The target was a phospholipase D from Pseudomonadota, possibly a single domain of it: MKKSSLRILPLLSLALLFTTSAPAFEQAQDIRSHAAAVSGTVQVLFTPEDDATGQIVQAIEHAQRQVLVQTFSFTSREISEALISAKQRGVDVRVVTDADQIRRMERSKVPTVAAGGVPVFVDSLHDSAHNKVMVIDAGSANPVVITGSFNFTHAAQFKNAENLLIFRGNRELTAAYLENWLRHREHSQPLVK

The starting design was a 63-residue minibinder: MKELMKNIYKNLAKIIILKYGRMIKKALKEGDKEKAKKLYEKLIKSLKFLKESYEEWKKKQKQ

Predicted structure:
């Protein structure tokens, strides 16, 4: 005689809850970041094979309104002359630089650029102001961002393996870089009072 | 431009002194006397190098 065992149902587990811990989720959302849509063009250069110094000089020569610089090591004569020449054309040229590149001051172009009438600001808040950035014509139709590993030096062009990116026509990315330049300028000290 | 360049190097020295002064003060507050000593030695070396860089610039103006 076959007696049926009562088959009980499957346990339907409660749903789920995918409650992540609210503090952990909120901490992740508090991380400051800047996203920019892909827009305009990106040019990439790799040294020593590519002429990164020449492309930087050309970008400065074409600047119409403003050139904002963040620099660590700065010894390039060509780039320093381009910045001073842009200032003489009436372009708004400003430089934020590292305080501790003292070991290279005799070859540094920072004092030369400041003496050429370019406002220079020294960032002494950080262990290193290690950016290698130019923000050109932000808020215009043709904004430019220059970034990468490339210090504005002879060695970066001829002796080191570096990368340089030039973003053209990306207003959102340029606005993010402008905001960062302004942030570090605010705590920087003017070299010429 | 000799006076302008002298003032540029002087102002850079002032900024460096202020930076290292903050770092030394912080290290002493934390009880780290060895770090404070190393920072002071870095400051002195940096000021000496800055003075030498200014003197080298002056020599090049005569060439």

The binder's first helix ran from a hydrophobic patch on the target, around Pro111, Ala115, Leu191 and Val192, to polar loops carrying Asp100 and Ser124. Its second helix lay against the target's Ile102 to Glu106. Below, residues numbered up to 63 are the binder's, and higher numbers are the target's.

All structures were computed, and each effect rests on a predicted interface rather than a measurement. Mutations were made on the baseline, the best design so far.

## Variant 1

Ile8→Tyr with Ser53→Tyr was expected to reduce affinity sharply. Ile8 had sat in the hydrophobic patch, and Ser53 had hydrogen-bonded to the backbone of Glu106. The variant could not be placed reliably, perhaps because the rings crowded these close contacts.

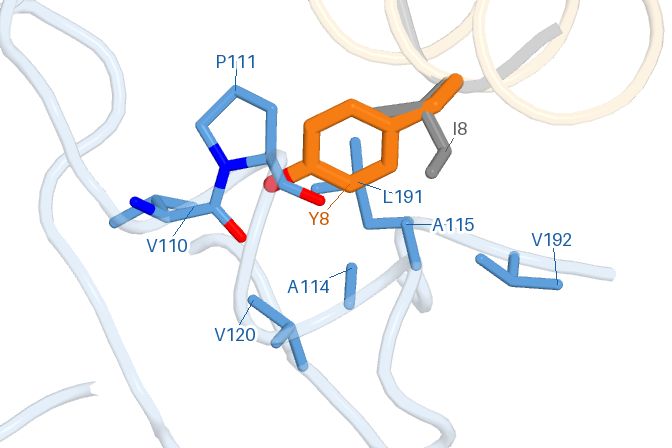
Ile8→Tyr overlaid on the baseline pose near Pro111 and Val192, with the old side chain gray, the new one orange and target residues blue. Only one of the repeated predictions is pictured each time, with dashes for its possible hydrogen bonds; the text goes by what most predictions agree on, which may be fewer bonds.

## Variant 2

For Lys19→Leu and Arg22→Ile, a large reduction in affinity was expected. Lys19 and Arg22 had hydrogen-bonded to the backbones of His126 and Ser124, respectively. Hydrocarbon side chains cannot do that, which may explain why no dependable complex emerged.

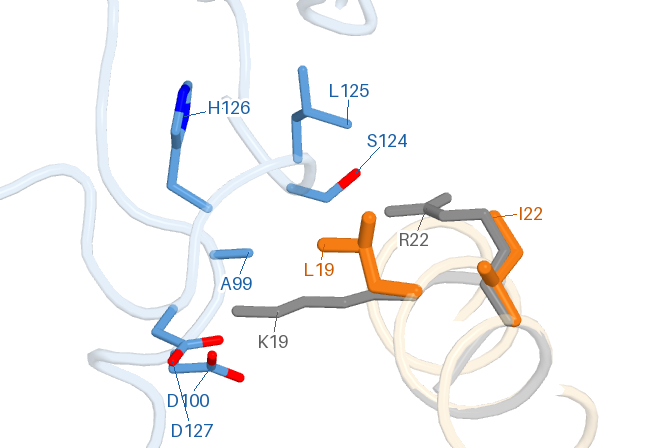
Lys19→Leu and Arg22→Ile overlaid on the baseline pose near Asp100, Ser124 and His126.

## Variant 3

Asn11→Ile and Lys19→Tyr were likewise expected to reduce affinity greatly, and the binding mode was uncertain. Isoleucine could not reproduce Asn11's hydrogen bond to the Leu191 backbone, while tyrosine removed a positive charge beside Asp100. Either could have mattered.

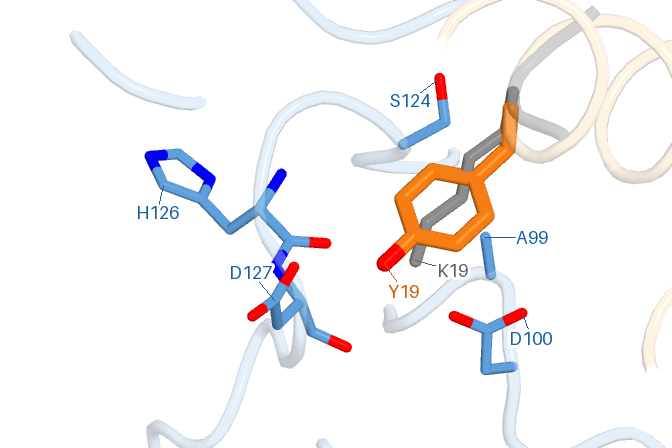
Lys19→Tyr overlaid on the baseline pose near Asp100 and His126.

## Variant 4

With Ile15→Trp and Glu56→His, affinity was expected to fall steeply. No convincing placement was found. Replacing Glu56 removed a like charge near Glu106, but tryptophan may have been too large for Ile15's seat against Val122 and Gln189.

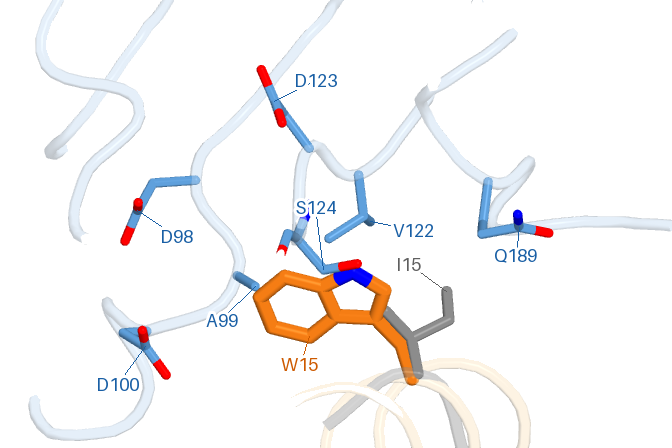
Ile15→Trp overlaid on the baseline pose near Val122 and Gln189.

## Variant 5

Met23→Phe with Phe49→Glu was expected to enhance affinity greatly. Met23 had made no lasting contact, whereas Phe23 rested against His126 and Asp127. Phe49 had lain along Ile102, Arg103 and Arg104, and Glu49 instead formed a salt bridge with Arg103, a natural pairing for this basic loop. Elsewhere, Asn7 gained a hydrogen bond to the Lys193 backbone, and Ile8 traded Ala114 and Ala115 for Met105. The credit could not be divided, and both mutations entered the baseline.

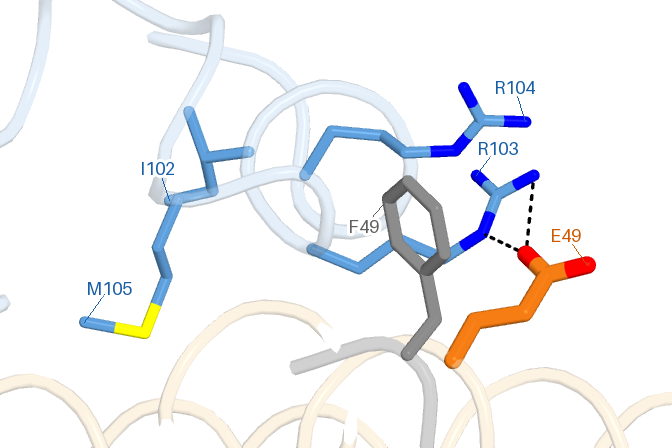
Phe49→Glu beside Arg103 and Arg104.

## Variant 6

Ile8→Trp and Lys33→Glu were expected to reduce affinity substantially. Position 33 stayed off the interface. Trp8 kept isoleucine's partners and added Ala114, but the binder lost its contacts from Asn7 and Asn11 to Lys193, and from Leu50 to Met105. The bulky ring may have fitted at its neighbors' expense.

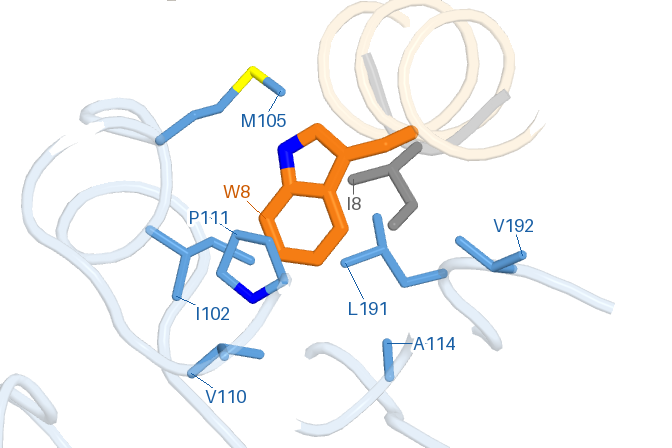
Ile8→Trp among Met105, Pro111, Ala114 and Leu191.

## Variant 7

Arg22→Gln plus Glu49→Lys brought a large expected reduction in affinity, with no trustworthy pose. Arg22 had engaged Ser124 and Leu125, possibly beyond glutamine's reach. Lysine replaced Glu49's salt bridge partner charge with one that would probably repel Arg103.

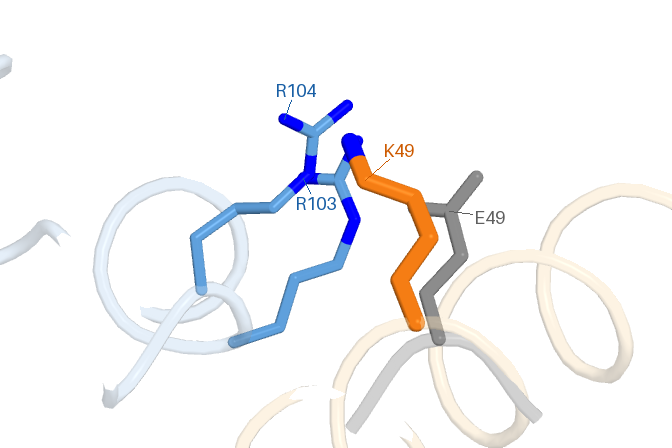
Glu49→Lys overlaid on the baseline pose near Arg103 and Arg104.

## Variant 8

Arg22→Lys with Ser53→Val was expected to reduce affinity heavily, and the complex was again ill-defined. Lysine kept the charge but lacked arginine's broad hydrogen-bonding head. Valine had no hydroxyl to offer where Ser53 had bonded to the backbone of Met105 and Glu106. Even modest substitutions could evidently be costly together.

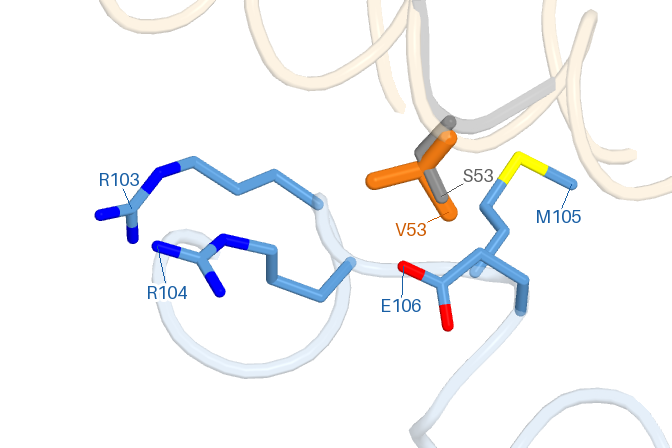
Ser53→Val overlaid on the baseline pose near Met105 and Glu106.

## Variant 9

After Asn7→Leu and Leu50→Val, affinity was expected to drop far below the baseline. Leu7 lost the hydrogen bond to Lys193, and Val50, probably too short, no longer reached Arg103 or Met105. Leu18 picked up Gln189, but Ile8, Asn11 and Phe23 each shed contact.

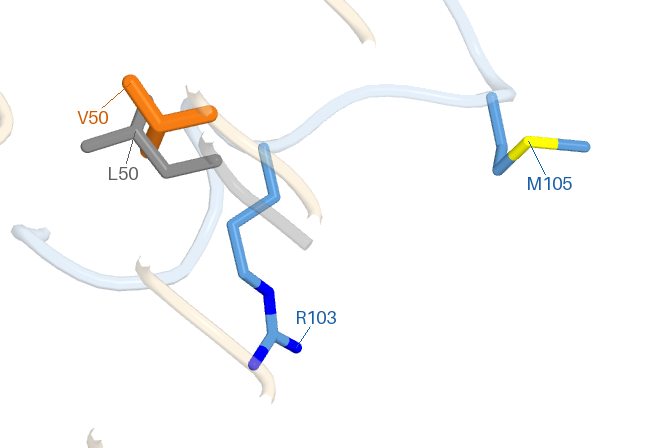
Leu50→Val beside Arg103 and Met105.

## Variant 10

Tyr20→Pro and Phe23→Leu were expected to reduce affinity severely, leaving the docking uncertain. Proline removed Tyr20's hydrogen bond to Asp100 and may have bent the helix. Leucine offered a smaller surface than Phe23 had presented to His126 and Asp127.

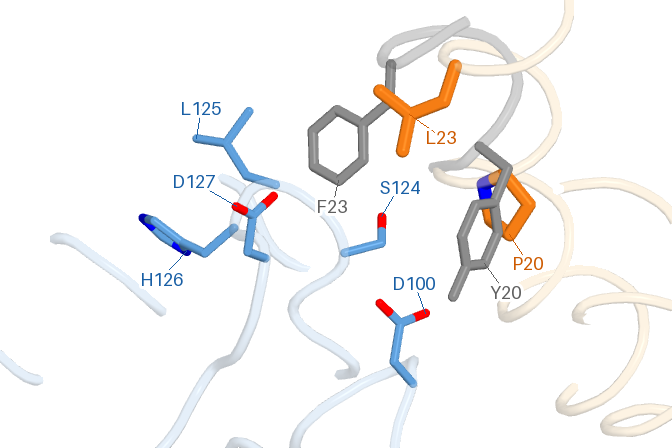
Tyr20→Pro and Phe23→Leu near Asp100, His126 and Asp127.

## Variant 11

For Leu12→Ala with Leu50→Ile, the expected reduction in affinity was large. Leu12 had touched Ile102, and Leu50 had touched Arg103 and Met105. Neither replacement held a contact, and the binder shifted, losing its hold on Pro111 through Ile8. Leucine's reach and shape probably mattered, beyond hydrophobicity alone.

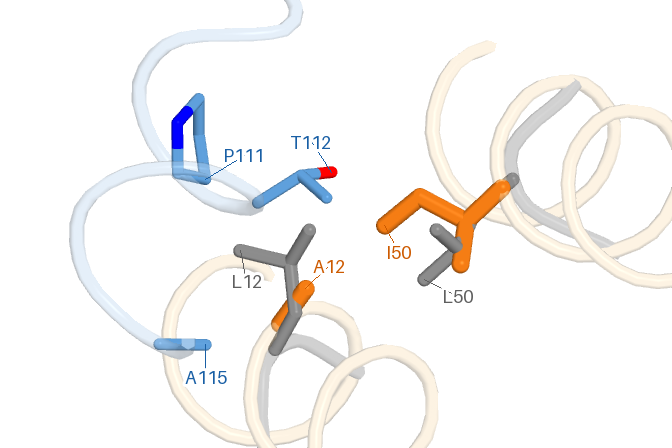
Leu12→Ala and Leu50→Ile, with the old binder overlaid on the new pose and Pro111, Thr112 and Ala115 drawn.

## Variant 12

Ile8→Leu with Glu56→Asn was expected to reduce affinity, though less drastically. Leu8 retained Pro111, Leu191 and Val192 but let go of Met105, and Asn7's bond to Lys193 disappeared. Asn56 removed the like charge near Glu106 but only grazed that residue. Any electrostatic relief seemed outweighed by the lost contacts.

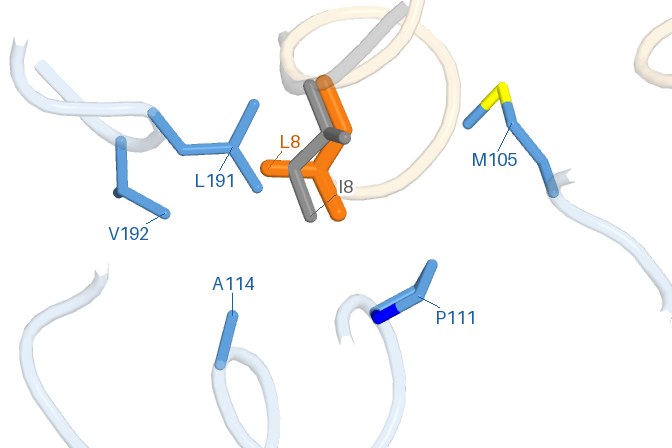
Ile8→Leu among Met105, Pro111, Leu191 and Val192.

## Variant 13

Leu4→Phe and Arg22→Gly were expected to reduce affinity considerably. Phe4 added Ala114 to leucine's contacts with Ala115 and Val192, but Gly22 gave up Ser124 and Leu125. Hydrogen bonds from Asn7 to Lys193 and Ser53 to Glu106 also went. Glycine tends to loosen helices, which may have contributed.

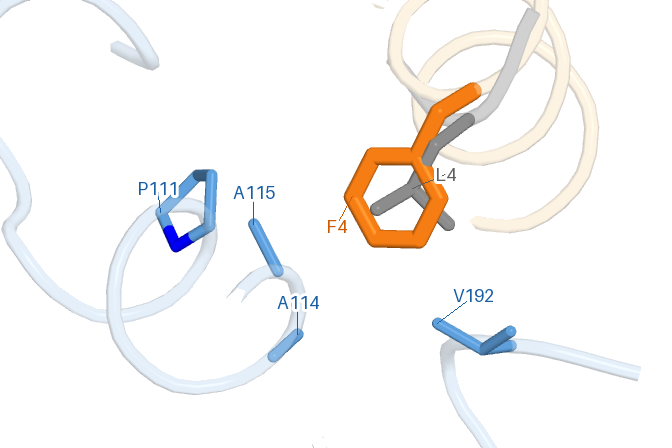
Leu4→Phe beside Ala114, Ala115 and Val192.

## Variant 14

Ile8→Met with Leu39→His was expected to enhance affinity. Met8 kept all of isoleucine's partners and added Ala114, suggesting that a flexible, unbranched chain suited the patch. Leu12 gained Met105 and Glu52 formed a salt bridge with Arg104, while Leu50 and Tyr54 left Met105 and Ser53 lost its bond to the Glu106 backbone. Position 39 had no steady contact before or after, although an indirect contribution remained possible. This variant became the baseline.

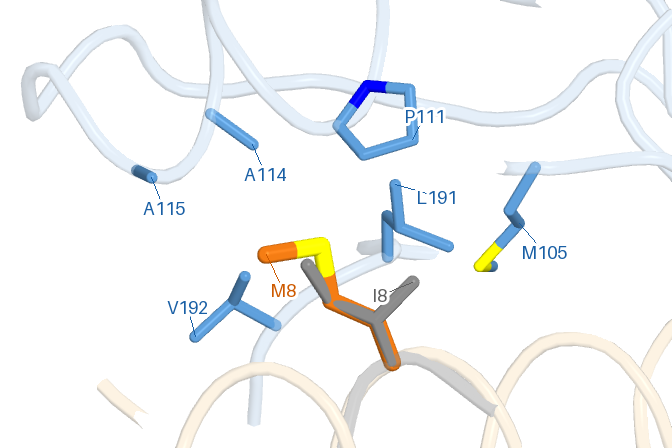
Ile8→Met among Met105, Pro111, Ala114, Leu191 and Val192.

## Variant 15

With Asn7→Glu and Leu18→Ala, affinity was expected to stay about the same. Glu7 preserved the hydrogen bond to the Lys193 backbone and touched Val192. Leu18 had only brushed Ser124 and Gln189, so alanine probably sacrificed little. Neither mutation was carried forward.

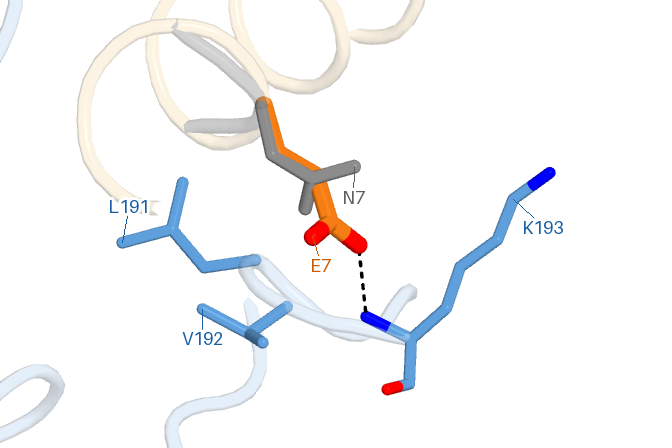
Asn7→Glu beside Val192 and Lys193.

## Variant 16

Tyr20→Arg and Lys58→Leu were expected to reduce affinity markedly, and no credible arrangement emerged. Lys58 had been off the interface. Arginine might in principle pair with Asp100, but perhaps could not reproduce the way Tyr20 both lay against it and hydrogen-bonded to it.

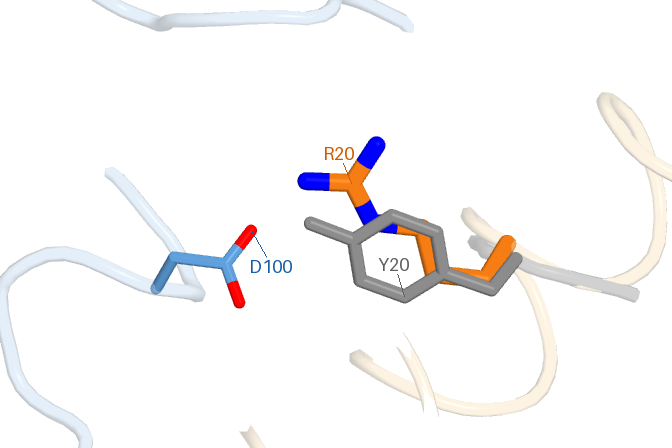
Tyr20→Arg overlaid on the baseline pose near Asp100.

## What the target wants

The best design was variant 14, which differed from the start by Ile8→Met, Met23→Phe, Leu39→His and Phe49→Glu. Its interface was modelled confidently, and its expected affinity was far above the start's.

The final sequence was: MKELMKNMYKNLAKIIILKYGRFIKKALKEGDKEKAKKHYEKLIKSLKELKESYEEWKKKQKQ

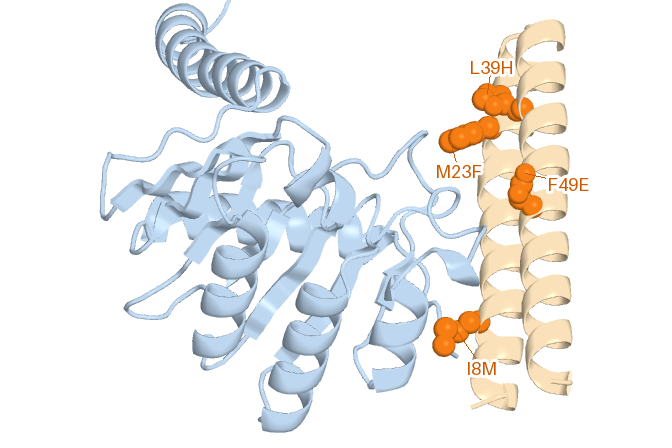
The final complex, with the target pale blue, the binder pale orange and side chains that differ from the start as orange spheres.

Because mutations came in pairs, each preference was an inference. Over the target's hydrophobic patch, the predictions favored flexible methionine at binder position 8, supported by Leu4, Leu12 and Ile15. Alongside, they favored polar side chains at 7 and 11 that could bond to the backbone of Lys193 and Leu191.

Around the target's Asp100 and Ser124 to Asp127, they favored keeping Lys19, Tyr20 and Arg22 for charge pairing and hydrogen bonds, with aromatic Phe23 adding packing. Facing Arg103 and Arg104, they favored acidic Glu49 and Glu52, with leucine at 50 and a small hydrogen-bonding serine at 53.

The predictions argued against large rings at 8, 15 and 53, a positive charge at 49, short or beta-branched replacements for the leucines at 12 and 50, and proline or glycine within the first helix. Above all, they disfavored giving up the polar side chains that gripped the target's loops.